A helical binder at this site had to cover exposed aromatic and aliphatic side chains while also accommodating the acids and bases scattered around them. The surface belongs to a type 1 glutamine amidotransferase domain-containing protein from Hahellaceae, and the binder was a 72-residue miniprotein. Every structure and effect described here came from computational prediction, and none was measured.

Target sequence: MADHILIVVSGHQTLGSSGEPTGWFCSEVSHPLEVFREAGFNVTFCSPQGGATKPDPGSLDRSDPLNSKLLDSKADMESLASTFKPEELDASAYKAIFFAGGHGTMWDFPDHAGLRKLIQSAYEAGNVVAAVCHGPAALVNATLSDGSYLVAGKDVTCFTDSEEAAVEKDDIVPFLLETRLRERGANVHTAPDFEVSVQVSDRLVTGQNPASAHATAQAVVDAVFKLPKRVVAHA

Starting binder: SNEEDKELATELYLELIDAKMAERFAAAQYDKLEEEGNVDEDIMEKLEALMEAAHDLQKALEKRREKVKARI

Predicted starting complex, target first:
Amino acid sequence: MADHILIVVSGHQTLGSSGEPTGWFCSEVSHPLEVFREAGFNVTFCSPQGGATKPDPGSLDRSDPLNSKLLDSKADMESLASTFKPEELDASAYKAIFFAGGHGTMWDFPDHAGLRKLIQSAYEAGNVVAAVCHGPAALVNATLSDGSYLVAGKDVTCFTDSEEAAVEKDDIVPFLLETRLRERGANVHTAPDFEVSVQVSDRLVTGQNPASAHATAQAVVDAVFKLPKRVVAHA
Amino acid sequence: SNEEDKELATELYLELIDAKMAERFAAAQYDKLEEEGNVDEDIMEKLEALMEAAHDLQKALEKRREKVKARI
């Protein structure tokens, strides 16, 4: 039986008061998907509300062959058009939960009770929780069963305040992600804007930006292979 | 054993997820052909049968998974 990874994408499509379209960032799905499948994992897609999701139109760079592969995959695009919602999923079935970024996440990840429950269940079951770019929006309110923040005292990264200013969305997003993670007690590490940065802190794996997506996914695979093997007893 | 039952429950869950996707894919194909007006009665009938079979499989998997979980 092949092990499974859950990829979570935003279903939110409007960039706040600007009215501009947004969604999940294409390479933050296409690169992790390739990395996970090459490592032998099957993937399930989830979004906060379930159902249809859309990529951020500005992320549809087909000069990236993995983006073209994803966008041309009828099966994968249909799965992303018909995502599961958190409440119908069993966190214990997935060796990792990976939160893809895109600005849409800033609206539908932070306060979603179903995502909080998935994260708590997966992490406390001993599995990997991961996020890249804006995907750490899912982590800002995530708690452990004792009520403490998951990110408190952890070494993490995320789309930085500097990167948000550089893309001129700092006045549009509901909060600055790096700042909010620091407020939750995280040890946030940042590289220069748009450079690759990945943090591994126990079973929490984070990547800074779209350029980090491939490396973050590889760090997830490495972290999963370090987990204790399941013992199959012959009763 | 409890560990064998946990593993079986996980396997049944993943099979259930696959059965749900099979139904959704068949439904999407049915809707696409209907919208395009390229309606072949036999193909549409086969797609409906596939959706029904996937749905029946979901019910059987749910029932078996519930029995296994009750042993944990």

The binder's first helix made nearly all the contacts. Its Y13 and L14 sat near target A93, its I17, K20, M21 and R24 gathered around target F84, and its F25 and A28 reached E78 on a target helix. From the second helix, binder R65 paired with target D90. All the swaps below were in the binder's first helix.

The first mutant combined L14V and R24Y. The leucine had touched target M1, H4 and A93, while the arginine had lain against target F84, paired with E88 and hydrogen-bonded to the S82 backbone. With these swaps, binding was predicted to be far poorer. No reliable pose emerged, so I could only infer that a shorter aliphatic side chain, a lost salt bridge or both were responsible.

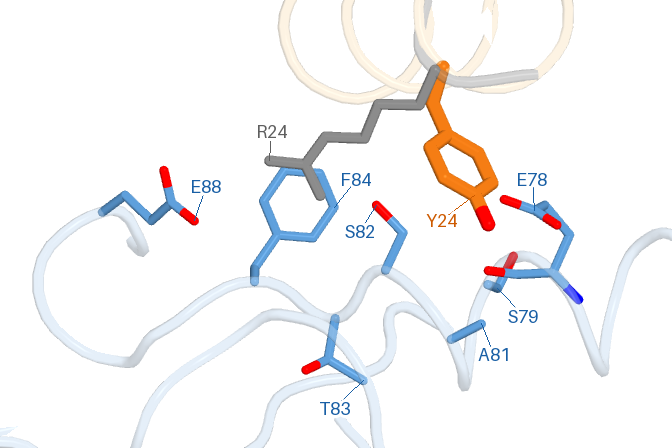
R24Y laid onto the earlier pose near target S82, F84 and E88, with the old side chain gray, the new one orange and target residues blue. Dashes in these pictures mark polar contacts in a single prediction; the text follows the consensus of the predictions, so the two can differ.

Next, again from the starting design, came Y13K and R24T. The tyrosine had nestled among target L89, D90, A93 and Y94, hydrogen-bonding to Y94 and the D90 backbone, and the arginine had spanned target S82, F84 and E88. The model said the pair greatly weakened the interface, and it could not place the binder with confidence. Lysine lacks the ring and threonine the reach, so both sets of contacts may have suffered.

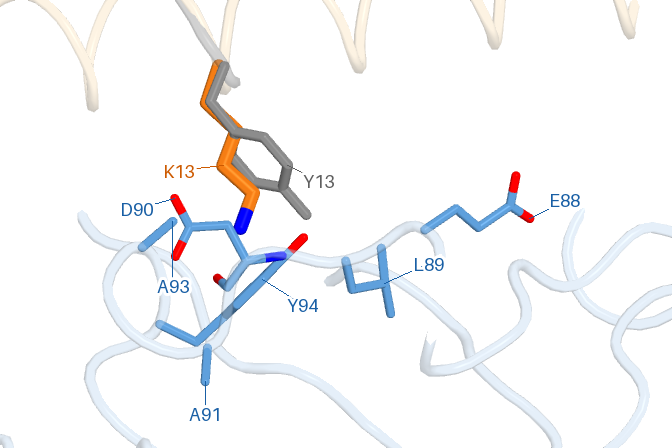
Y13K laid onto the earlier pose, beside target L89, D90, A93 and Y94.

A28I and Q29D changed an alanine that touched target E78 and a glutamine with no consistent partner. The modelled complex was tighter than with the starting design, and this mutant became the current lead. Binder I28 still rested on target E78, and binder D29 formed a salt bridge with target K74, despite lying near the like-charged E78. Binder K32 also traded its proximity to target K74 for a salt bridge with E78. Better charge matching and fuller packing were both plausible, but I could not separate them.

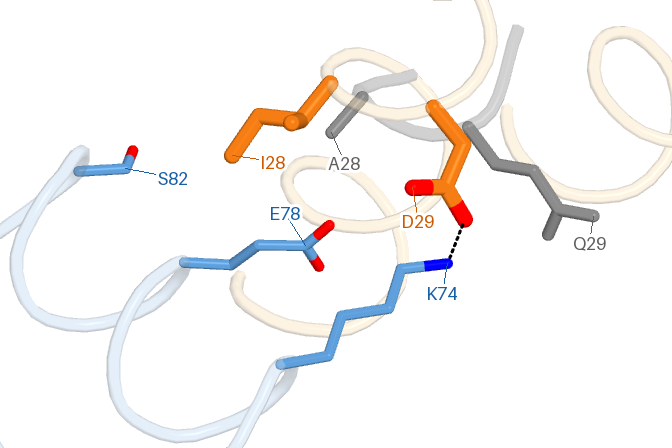
A28I and Q29D with target K74, E78 and S82.

On that background, Y13W and K20Y replaced the tyrosine bonded to target D90 and Y94 and a lysine lying against target F84. It seemed that these swaps left predicted affinity much lower. There was no dependable pose to inspect. Both new side chains were aromatic, which suggested that extra ring surface could not substitute for the original shapes and polar groups.

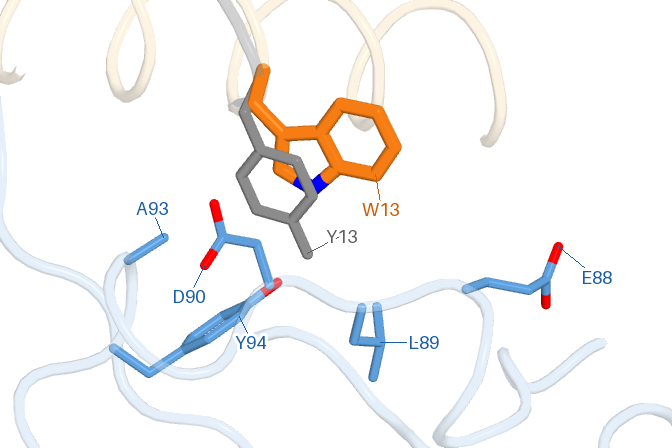
Y13W superposed on the earlier pose, with target L89, D90, A93 and Y94.

Y13N altered the same tyrosine at the target's L89 to Y94 stretch, while I28A restored alanine opposite target E78. Computed affinity turned out far lower, with no convincing placement of the binder. Alanine had been compatible with docking in the starting design, so I suspected mainly the asparagine, which can hydrogen-bond but is probably too short to reach the tyrosine's partners.

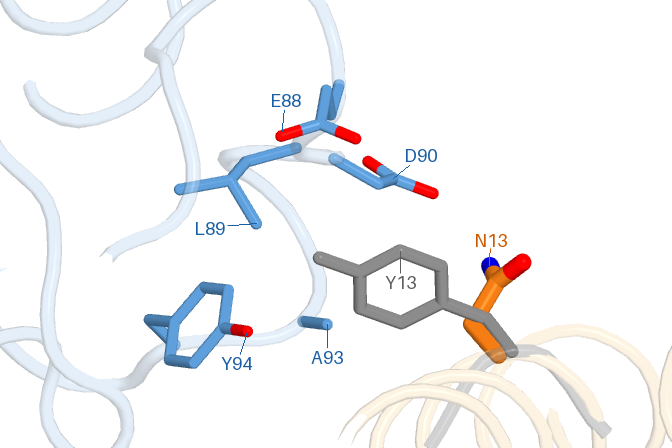
Y13N laid onto the earlier pose, near target L89, D90 and Y94.

E15W and I17E changed a glutamate without a regular contact and an isoleucine pressed against target F84. The predicted outcome was a strongly destabilized complex, whose geometry remained uncertain. Putting a carboxylate against a phenyl ring would cost hydration and offer little in return, although the added tryptophan could also have contributed.

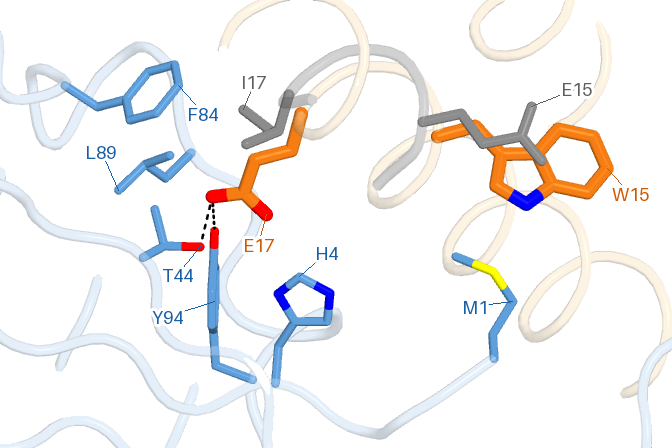
I17E and E15W with target H4, T44, F84 and L89.

Y13L and I17M put nonpolar side chains in place of the tyrosine beside target D90 and Y94 and the isoleucine on target F84. With both made, binding was expected to be much poorer than for the current lead, and the binder found no well-defined position. Hydrophobicity alone was apparently insufficient. Leucine cannot make the hydroxyl's hydrogen bonds, and methionine is more flexible than branched isoleucine.

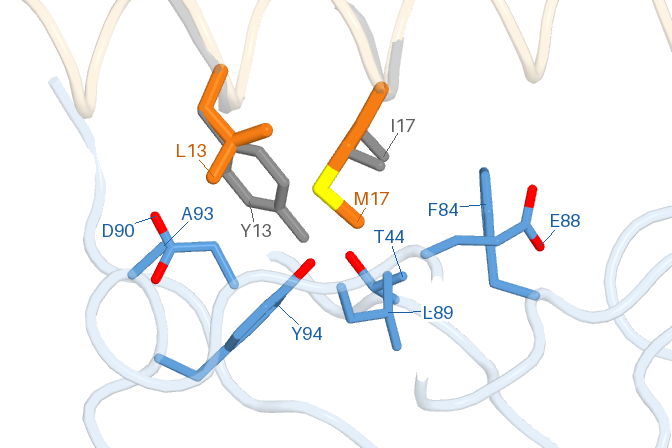
Y13L and I17M superposed on the earlier pose, with target F84, L89, D90 and Y94.

Another mutant carried L14W and F25N. In the current lead, the leucine touched target M1 and H4, and the phenylalanine lay over target A75 and E78. The model indicated a much weaker interface. The tryptophan kept the leucine's partners and added target A93 and Y94, but the asparagine made no lasting contact. Binder K20 gained a salt bridge to target E88, while binder T10, E11 and M21 lost packing. Uncovering the target helix may have outweighed the gains, or the bulky indole may have shifted the binder.

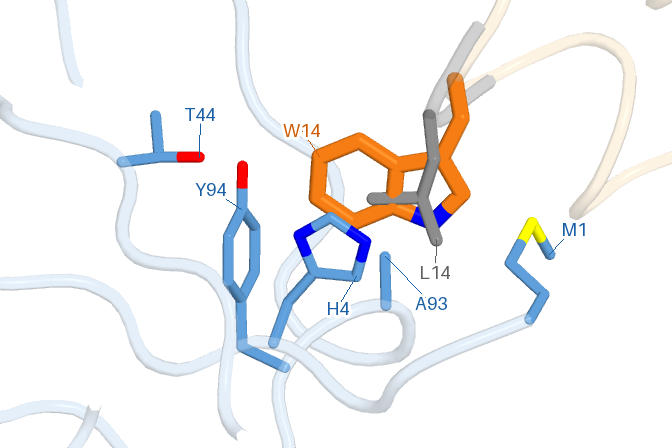
L14W among target M1, H4, A93 and Y94.

K6G and I17A trimmed a lysine with no stable partner and the isoleucine that met target F84. These swaps appeared to leave computed affinity far lower, and no trustworthy pose resulted. Alanine would cover less of the target ring, and glycine tends to loosen a helix, so either could have done harm.

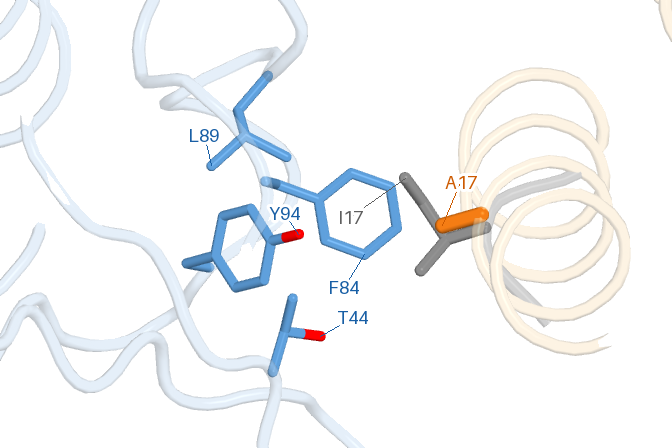
I17A facing target T44, F84, L89 and Y94.

F25M and I28S both faced the target helix, where the phenylalanine touched A75 and E78 and the isoleucine touched E78. Predicted affinity came out lower. Methionine preserved the phenylalanine's contacts, whereas serine no longer engaged the target, and binder L14 picked up target Y94. The decline was smaller than for the mutant containing F25N, consistent with a preference for nonpolar bulk at binder position 25, though the accompanying swaps differed.

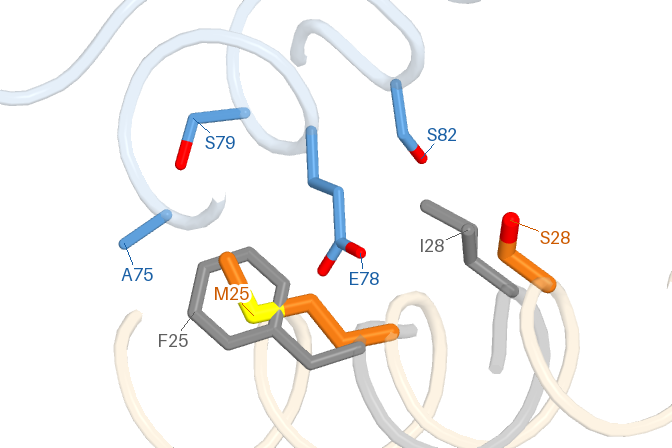
F25M and I28S beside target A75, E78, S79 and S82.

I17Y and I28N replaced the isoleucines that contacted target F84 and E78, respectively. The result in the model was a severely destabilized complex with no secure orientation. Tyrosine may have been too large for the space beside target F84, and asparagine would have offered less nonpolar surface to the target helix.

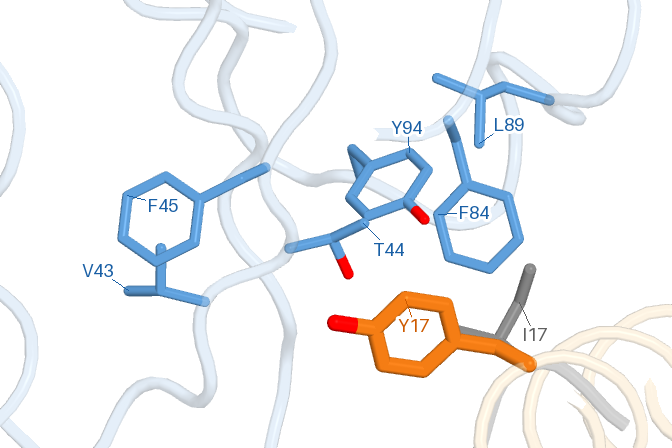
I17Y with target T44, F45, F84 and L89.

T10K and D29N changed a threonine resting on target A93 and the aspartate paired with target K74. Given these swaps, binding was predicted to be far poorer. The lysine touched target M1 and A93 and formed a salt bridge with target D3. At the other end, however, the asparagine had no steady partner, and binder I28 and K32 both let go of target E78. The new ion pair apparently could not compensate for loosening that end.

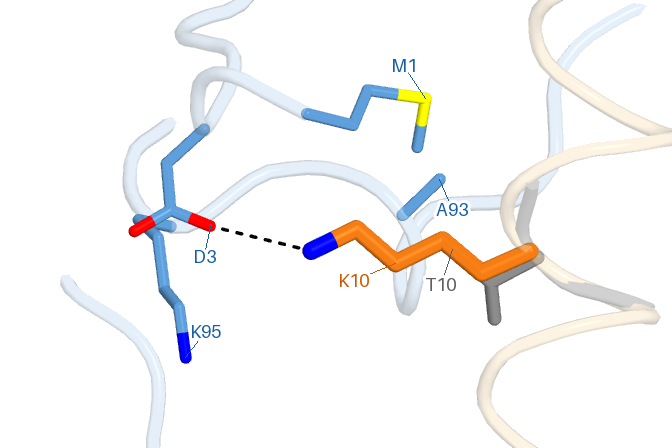
T10K near target M1, D3, A93 and K95.

Y13R and L14S altered two neighbours, the tyrosine bonded to target D90 and Y94 and the leucine against target M1 and H4. According to the model, they greatly weakened the interface, leaving the pose unresolved. Arginine might in principle have paired with target D90, but I suspected that losing two adjacent packing side chains mattered more.

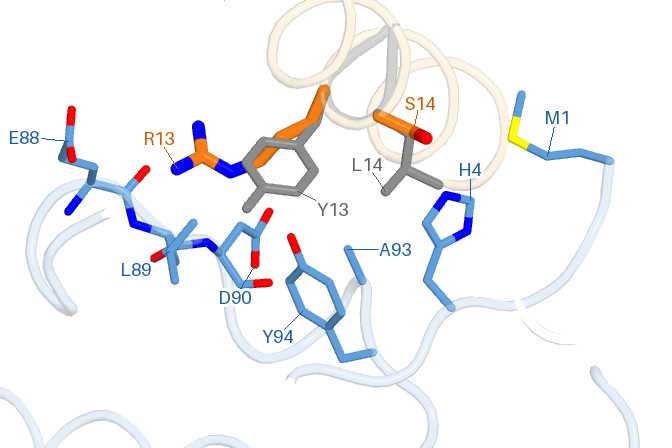
Y13R and L14S laid onto the earlier pose, with target M1, H4, D90 and Y94.

I17A and R24M changed two residues that shared target F84, the arginine also engaging target S82 and E88. The predicted complex was much looser than with the current lead, and its contacts could not be read reliably. Methionine could mimic arginine's aliphatic stem but not its charge. Since I17A had already appeared in a poor mutant, this did not establish a separate cost for R24M.

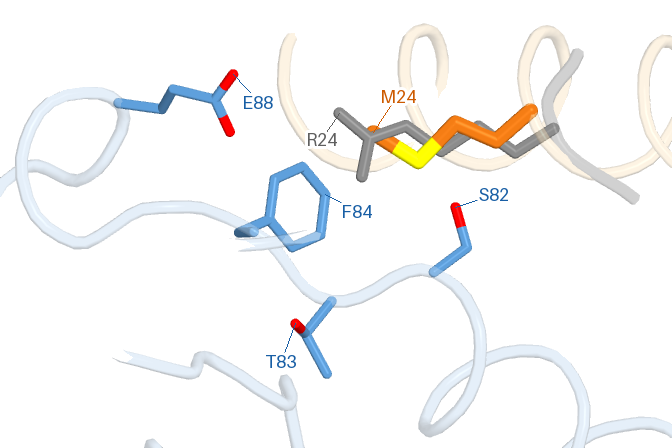
R24M beside target S82, T83, F84 and E88.

D29I and K32R replaced the salt-bridge partners of target K74 and E78, respectively. The pair seemed to leave modelled affinity much lower. Arginine maintained the bridge to target E78 but also approached the positive K74, while isoleucine found nothing to hold consistently. The likely trouble was that the target lysine had lost a counter-charge and acquired a repulsive neighbour.

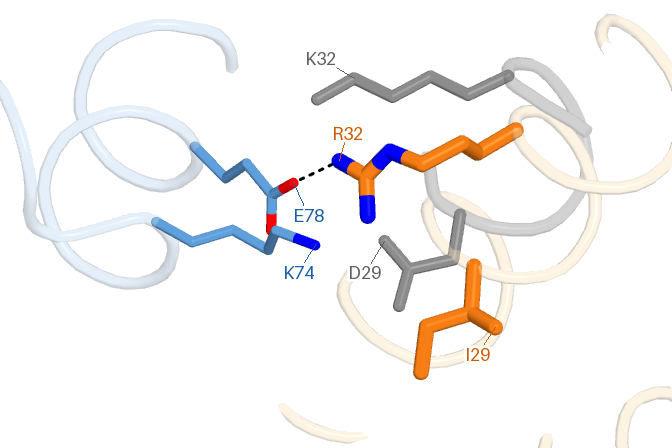
K32R and D29I opposite target K74 and E78.

L14Q and M21Y changed the leucine on target M1 and H4 and a methionine on target S79 and F84. Computed affinity proved lower. The glutamine touched target H4 and hydrogen-bonded to it and to target N42, while the tyrosine retained the methionine's partners. Binder K69 gained a salt bridge with target D90, but binder Y13 exchanged target L89 for H4, and binder T10 and I28 lost their packing. The new polar contacts perhaps failed to repay desolvation and the altered fit.

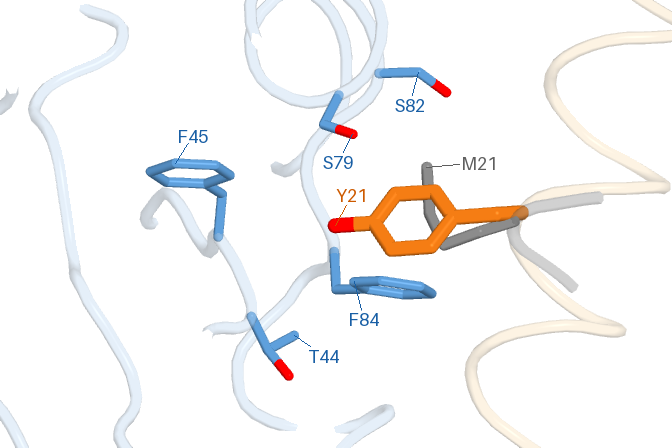
M21Y with target T44, S79, S82 and F84.

I28R and D29Y replaced the isoleucine against target E78 and the aspartate paired with target K74. The predicted effect was a large destabilization. Arginine bridged to target E78, touched A81 and hydrogen-bonded to S82, and binder F25 gained target S79. The tyrosine had no persistent contact, however, and binder K32 lost its bridge to target E78. Arginine may simply have taken over that ion pair while target K74 went unpaired.

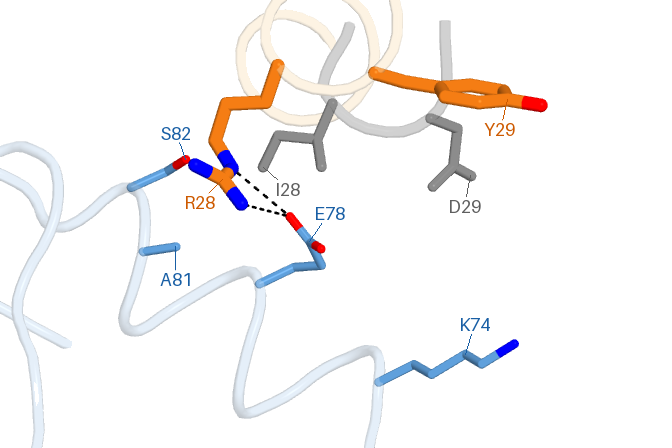
I28R and D29Y near target K74, E78, A81 and S82.

L14F and M21Q changed the leucine touching target M1 and H4 and the methionine touching target S79 and F84. With these swaps, binding was predicted to be better, and the mutant became the current lead. Phenylalanine reached target M1, H4, A93 and Y94, while glutamine kept only target F84 and binder F25 picked up target S79. Binder T10 left target A93, binder R24 lost its hydrogen bond to the target S82 backbone, and binder K32 lost its salt bridge. I inferred that the ring filled its niche well enough to offset those losses. Tryptophan had reached the same residues in a much poorer mutant, though, so ring size or the partner swaps presumably mattered too.

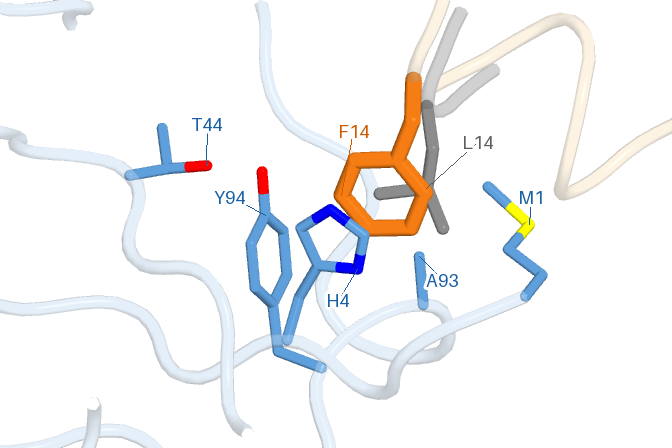
L14F among target M1, H4, A93 and Y94.

That design, carrying L14F, M21Q, A28I and Q29D, was the best overall. Its interface was modelled with confidence, and its predicted binding was far better than at the start.

Final binder: SNEEDKELATELYFELIDAKQAERFAAIDYDKLEEEGNVDEDIMEKLEALMEAAHDLQKALEKRREKVKARI

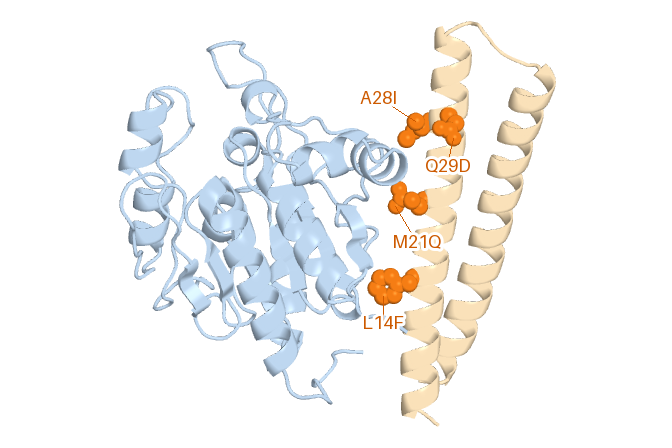
The whole final complex, with the target pale blue, the binder pale orange and the side chains that differ from the start as orange spheres.

Because the swaps always came in pairs, the preferences at individual positions remained inferences. The predictions favored tyrosine at binder position 13, packed into the target's L89 to Y94 stretch and hydrogen-bonded there, with phenylalanine at binder position 14 spanning target M1, H4, A93 and Y94. Around target F84 they favored a branched, nonpolar binder I17, together with the long, basic K20 and R24, which could lie on the ring and pair with target E88. Binder position 21 accommodated glutamine. Against the target helix they favored nonpolar bulk at binder positions 25 and 28, and an acid at 29 facing target K74. At the margins, the final model paired binder E3 with target R230 and binder R65 with target D90.

The changes to avoid were replacing binder Y13, I17 or R24 and removing the charge of binder D29, since every mutant that did so was predicted to bind far more weakly. Small polar side chains at binder positions 14, 25 and 28 also appeared only in poorer mutants, and new salt bridges or hydrogen bonds did not rescue predicted binding when that packing or the ion pair with target K74 was given up.